# Substitutions in a helical minibinder against a Shewanella ankyrin repeat protein

Target sequence: MKKLSFIIGALFLHLSLTPTANAGDSSTFSTQDIIGFHNAASRGKVDELTVYIDRGIDINIVEWNQNDTALIKAAKFCQVPIATILLDKGADKAIKNDSDKNALDYALESSFHKGCPELAELLN

Starting binder: SILEAIARLLERMIDAQVEALEEVKKESEEDENEEAEEIILSLLISINILYNLLYQVGKAVAKEEEEEEEEEEEQ

The target is an ankyrin repeat domain-containing protein from an unclassified Shewanella. Its site includes helical residues such as Q32, I35, N39, R43, K76, F77 and Y106, with loops at E63 to Q66 and E109 to K114. The 75-residue binder meets it mainly through helix 2.

All structures and outcomes here are computed, and no affinity is measured. Each variant is compared with the baseline, the best design up to that point.

## 1. I45->E

Binder I45, on helix 2, packs against target W64. The substitution is predicted to destabilize the complex.

E45 still meets W64 and also reaches target I35, while nearby hydrogen bonds rearrange. A charge between these nonpolar groups probably costs more to desolvate than it returns. I45 stays.

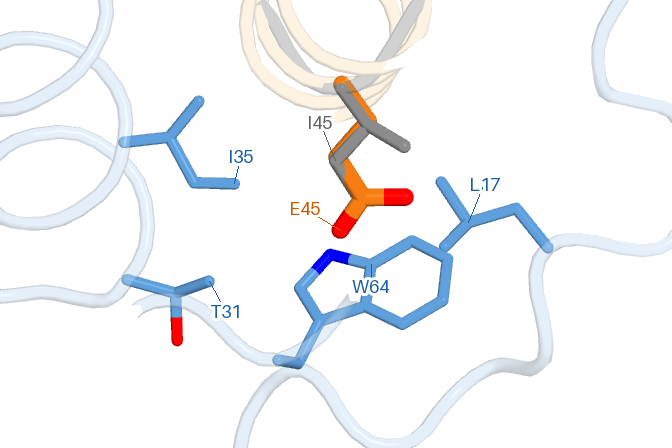
I45->E near target I35 and W64, with the old binder laid onto the new pose; in close-ups the old side chain is gray, the new one orange and target residues blue. Throughout, dashed lines are the polar contacts of just the one model drawn; the discussion ignores those that don't recur across predictions.

## 2. L41->A

Binder L41, a turn earlier, rests on target T31 and Q32. With alanine here, predicted affinity is about the same.

A41 keeps the Q32 contact and loses T31, which suggests that the leucine's extra reach adds little. The baseline is unchanged.

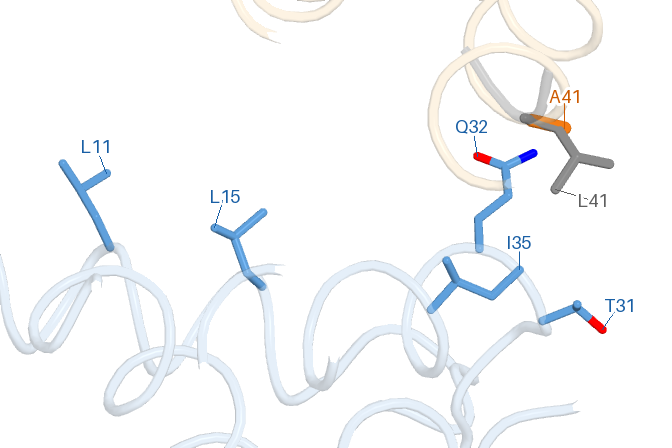
L41->A beside target T31, Q32 and I35.

## 3. E37->N + E38->Q + N52->D

On binder helix 2, E37 hydrogen-bonds to target Q32, including through the backbone. E38 grazes target L11, and N52 lies loosely against target N65, Q66, K73 and K76. Once all three substitutions are in, expected affinity is essentially unchanged.

N37 retains only the backbone bond, Q38 has no steady contact, and D52 forms a salt bridge with K76. Gain and loss may cancel, or each may be small. None is carried forward.

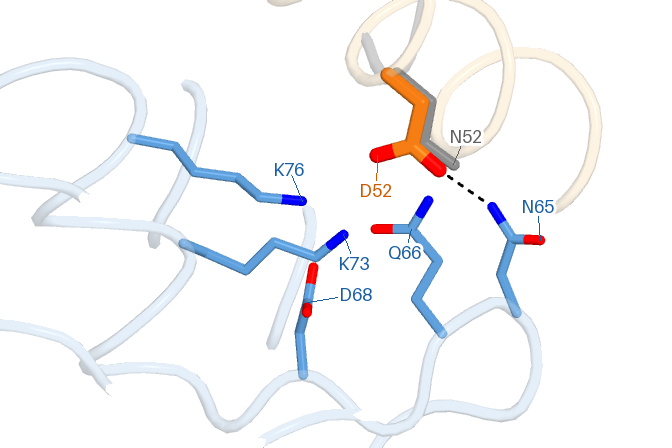
N52->D among target N65, Q66, K73 and K76.

## 4. Y51->W

Binder Y51, midway along helix 2, packs against target S42, R43 and F77. Following the substitution, modelled binding is reduced.

W51 touches the same residues, so the contacts do not explain the loss. The larger indole may fit this space less well. Y51 stays.

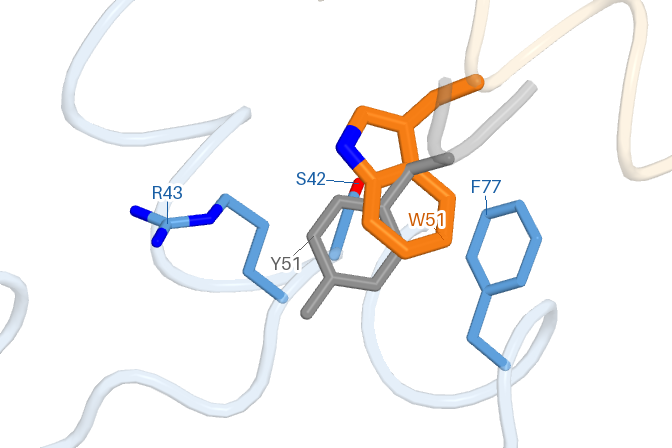
Y51->W against target S42, R43 and F77.

## 5. Y51->E + L54->V + Y55->H

Beside binder Y51, L54 packs on target F77 and F112. Y55 lies against target K76, F77, Y106 and S111 and hydrogen-bonds to E109. The combination is predicted to make the complex less stable.

E51 stays on F77, hydrogen-bonds to S42 and pairs with R43. However, V54 only brushes F112, H55 keeps just K76 and Y106, and binder E37 and I47 also lose contacts. Thinner packing over the aromatic patch probably outweighs the new polar bonds, though no single substitution can be blamed. The baseline stands.

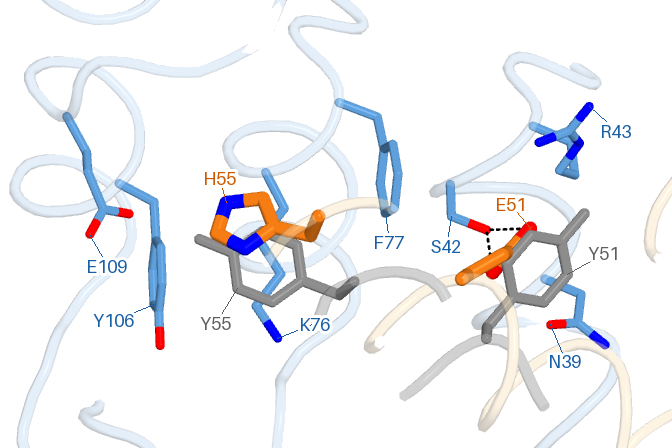
Y51->E and Y55->H with target S42, R43, K76, F77, Y106 and E109.

## 6. L44->F

Binder L44, on helix 2, packs against target Q32 and I35 and has a backbone hydrogen bond with N39. With phenylalanine here, predicted affinity slips.

F44 keeps these contacts and adds target G36. A rigid ring may crowd the target helix where leucine fits comfortably. L44 stays.

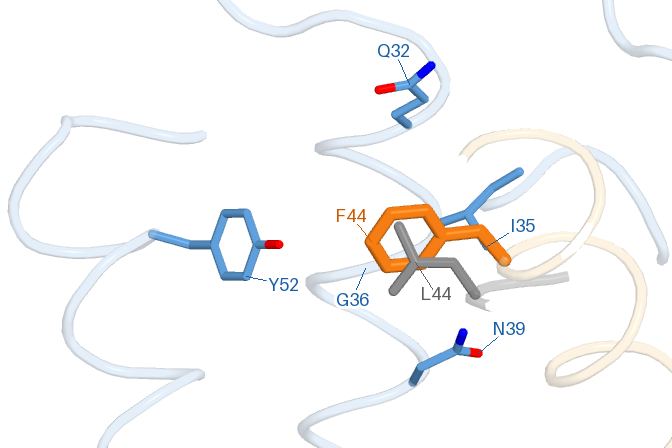
L44->F beside target Q32, I35, G36 and N39.

## 7. I47->N

Binder I47, a turn further along, packs on target N39. With this substitution in place, affinity is expected to be lower.

N47 hardly reaches N39 and gains no hydrogen bond. The polar target residue seems to serve here as a packing surface, and asparagine is also a poorer helix former. I47 stays.

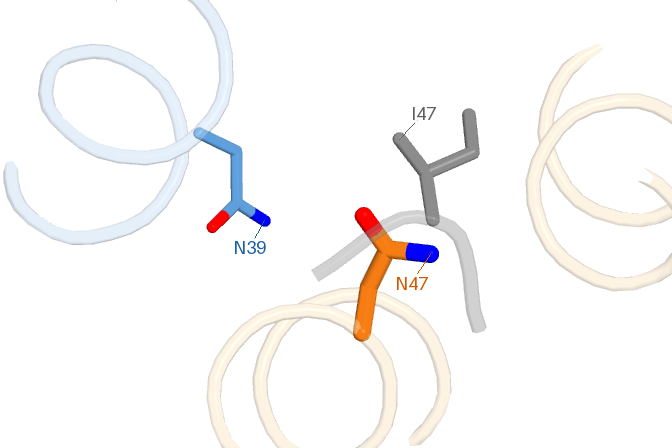
I47->N next to target N39.

## 8. A62->S

Binder A62, late in helix 2, sits against target S110. Following the substitution, computed binding is largely unaltered.

S62 keeps that contact and hydrogen-bonds to the backbone of target S110 and F112. These bonds may merely replace ones to water. The baseline keeps A62.

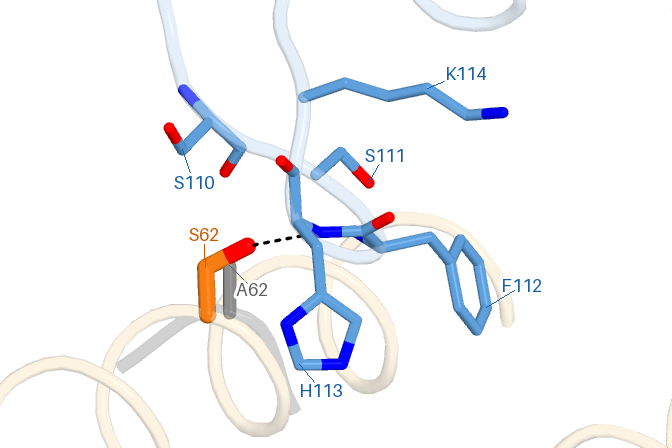
A62->S by the target loop from S110 to K114, with the old binder laid onto the new pose.

## 9. N48->H

Binder N48, in the middle of helix 2, hydrogen-bonds to target E63 and N65. The substitution is predicted to stabilize the complex.

H48 hydrogen-bonds to target E63 and K73 and packs against E63, W64 and N65. The imidazole likely suits this mixed surface because it offers both polar atoms and a flat face. This variant becomes the baseline.

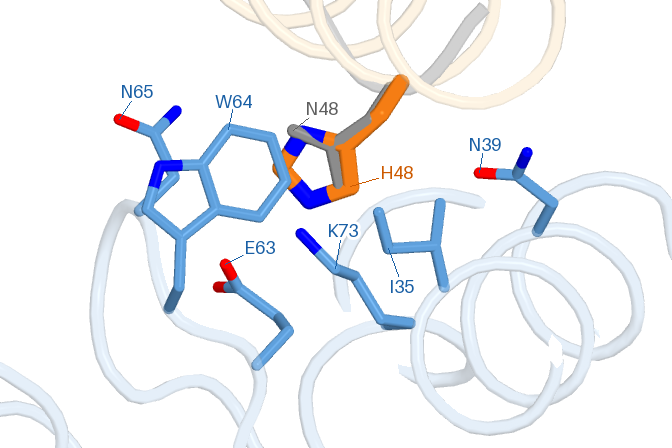
N48->H among target E63, W64, N65 and K73.

## 10. V18->A + E37->A + Y55->N

Binder V18, on helix 1, packs against target R43. E37 bonds to target Q32, and Y55 contacts target K76, F77, Y106 and E109. With these substitutions, predicted affinity falls sharply.

The model cannot place the binder with confidence, so no new contacts can be described. Losing the broad Y55 ring is a plausible cause, but all three side chains shrink together. The variant is dropped.

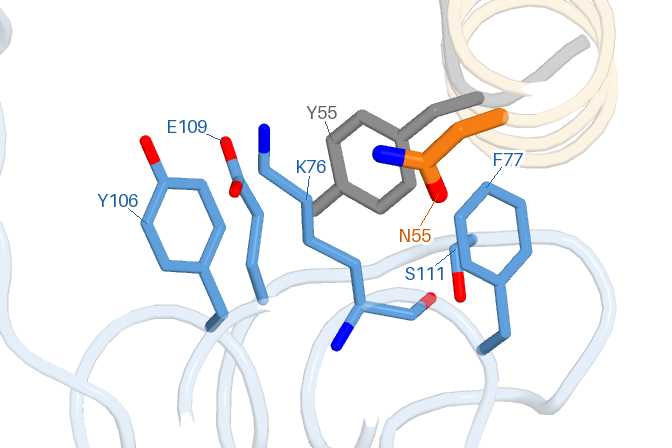
Y55->N near target K76, F77, Y106 and E109, with the variant laid onto the earlier design's pose.

## 11. E37->D + Y51->F + A62->G

In the baseline, binder E37 bonds to target Q32, Y51 packs on target S42, R43 and F77, and A62 touches target S110 and S111. Once these substitutions are made, expected affinity is lower.

D37 keeps only the backbone bond, F51 retains the tyrosine's partners, and G62 largely loses touch with the loop. Lost packing, glycine's flexibility or the missing hydroxyl could each contribute. None is kept.

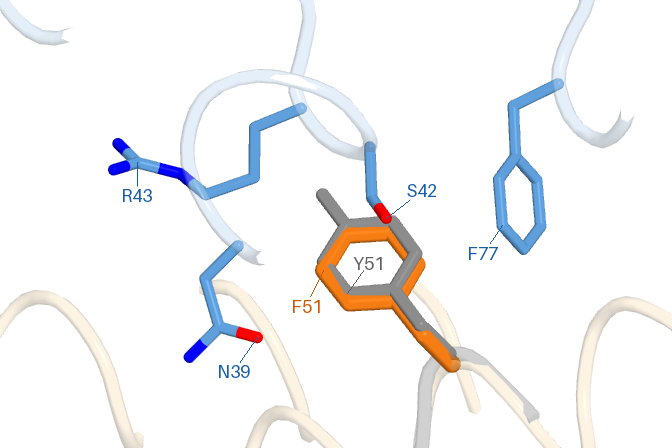
Y51->F against target S42, R43 and F77, with the old binder laid onto the new pose.

## 12. L41->I + G58->E + K59->E

On binder helix 2, L41 touches target Q32, G58 skims target S111 and F112, and K59 forms a salt bridge with target E109. Following these substitutions, modelled binding is greatly reduced.

The binder shifts. I41 only grazes Q32, E58 packs on F112, and E59 faces the like charge of E109. Binder A62 and E66 lose their hold on the loop around target S110. Repulsion and added bulk beside this loop are likely causes, though neither is tested alone. The baseline stands.

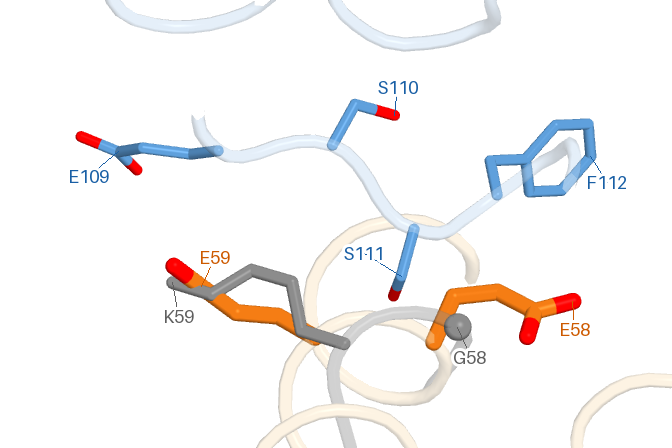
G58->E and K59->E beside target E109, S110, S111 and F112.

## 13. E37->H + I40->N + I45->V

Binder E37 bonds to target Q32, which I40 only brushes in this baseline, and I45 packs on target W64. The set is predicted to destabilize the complex.

H37 keeps the hydrogen bonding and adds packing on Q32, N40 remains marginal, and V45 still meets W64. The pose shifts, but the contacts offer no clear explanation. Reduced nonpolar surface at positions 40 and 45 is one possibility. The variant is set aside.

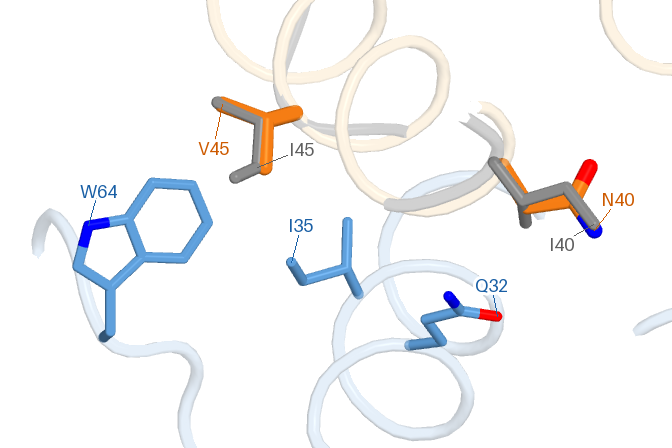
I40->N and I45->V with target Q32, I35 and W64.

## 14. K25->R

Binder K25, on helix 1, has no steady contact with the target. With arginine here, predicted affinity is roughly preserved.

R25 finds no partner either, as might be expected of a swap that keeps the charge away from the interface. K25 stays.

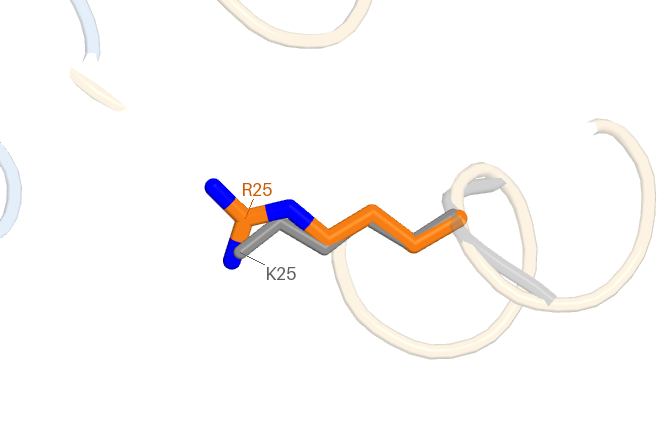
K25->R, with no target residue close enough to be drawn.

## 15. V18->Y + Q56->E + V61->I

Binder V18, on helix 1, packs on target R43. On helix 2, Q56 has no steady partner and V61 touches target F112. With all three substitutions in the sequence, affinity is expected to be higher.

Y18 and I61 keep the same partners, and E56 makes no steady contact. Binder D15 gains a salt bridge with R43, and H48 trades its hydrogen bond to target E63 for one to N65. Binder K59 also no longer sits near the like charge of target K101. Larger side chains may cover R43 and F112 better, but the credit belongs to the set. This variant becomes the baseline.

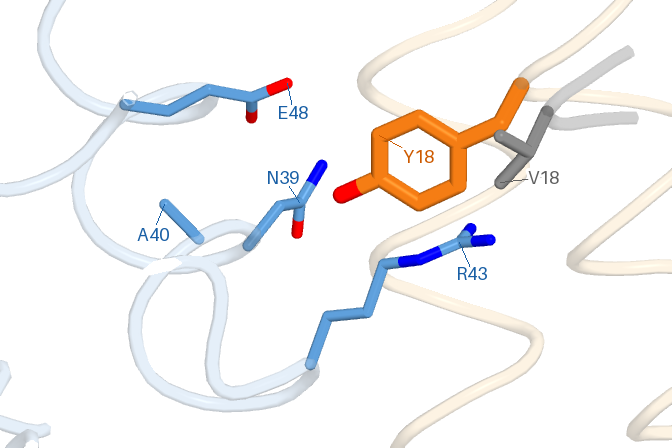
V18->Y near target N39, A40, R43 and E48.

## 16. A36->L

Binder A36, early in helix 2, makes no lasting target contact. Following the substitution, computed binding is much the same.

L36 does not engage the target either, so its added surface probably goes unused. A36 stays.

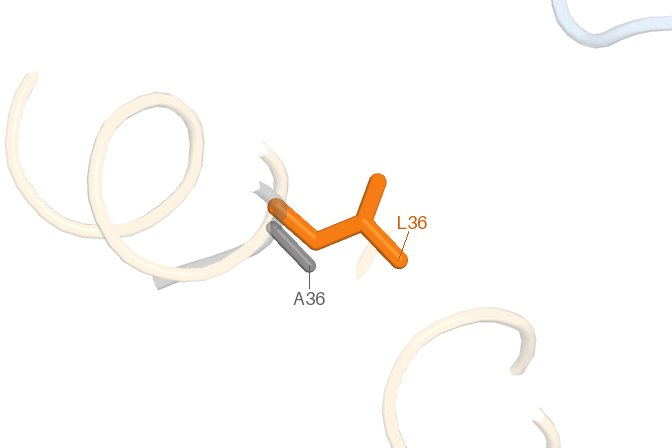
A36->L, with the old binder laid onto the new pose and no target residue close enough to be drawn.

## 17. I40->H + I61->W + E66->L

On binder helix 2, I40 now packs on target Q32, I61 packs on target F112, and E66 hydrogen-bonds to target S110. Together the substitutions are predicted to weaken the complex.

H40 and L66 only graze their partners, and W61 has no steady contact. Binder K59 and E65 gain hydrogen bonds to target S111 and H113, but binder A7 leaves F112 and N52 loses its bond to target N65. Poorer coverage of F112 may be part of the cost. The baseline stands.

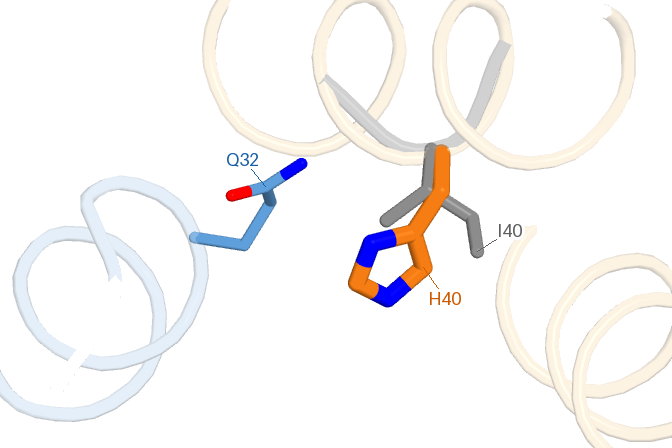
I40->H beside target Q32, with the old binder laid onto the new pose.

## The best design

Final sequence: SILEAIARLLERMIDAQYEALEEVKKESEEDENEEAEEIILSLLISIHILYNLLYEVGKAIAKEEEEEEEEEEEQ

The best design is variant 15, which carries V18->Y + N48->H + Q56->E + V61->I. It is predicted to bind far better than the starting binder, and its interface is modelled with confidence.

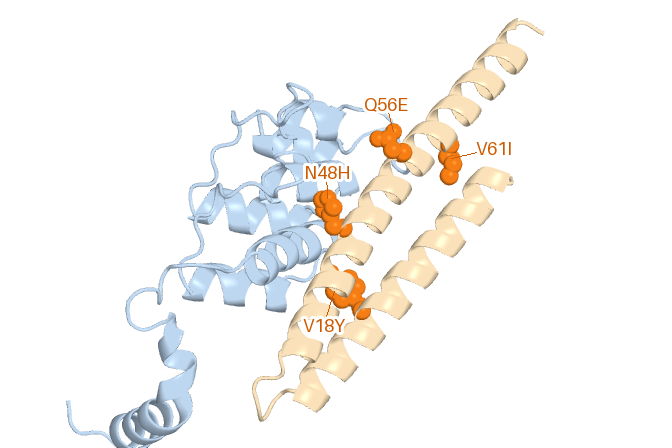
The final complex, with the target pale blue, the binder pale orange and side chains that differ from the start as orange spheres.

## What this target wants

The predictions favor a closely fitted face on binder helix 2. That means aliphatic L44, I45 and I47 against target I35, W64 and N39, and tyrosine at 51 against target S42, R43 and F77. Histidine at 48, against the target's E63 to N65 loop, is the only gain traced to a single substitution.

Support for other positions comes from combined substitutions. Those predictions favor binder L54 and Y55 over the aromatic patch around target F77, a positive K59 opposite target E109, and small residues at 58 and 62, where the latter tolerates alanine or serine. Binder Y18 on target R43 and I61 on target F112 belong to a favorable set. Binder positions 25, 36 and 41 each accept a substitution with little predicted effect.

The predictions argue against larger rings at binder 44 and 51, a charge at 45 and a small polar residue at 47. Less directly, they argue against shrinking Y55 or placing acids at 58 and 59. An added hydrogen bond or salt bridge does not by itself ensure better predicted binding, especially where it comes at the cost of packing.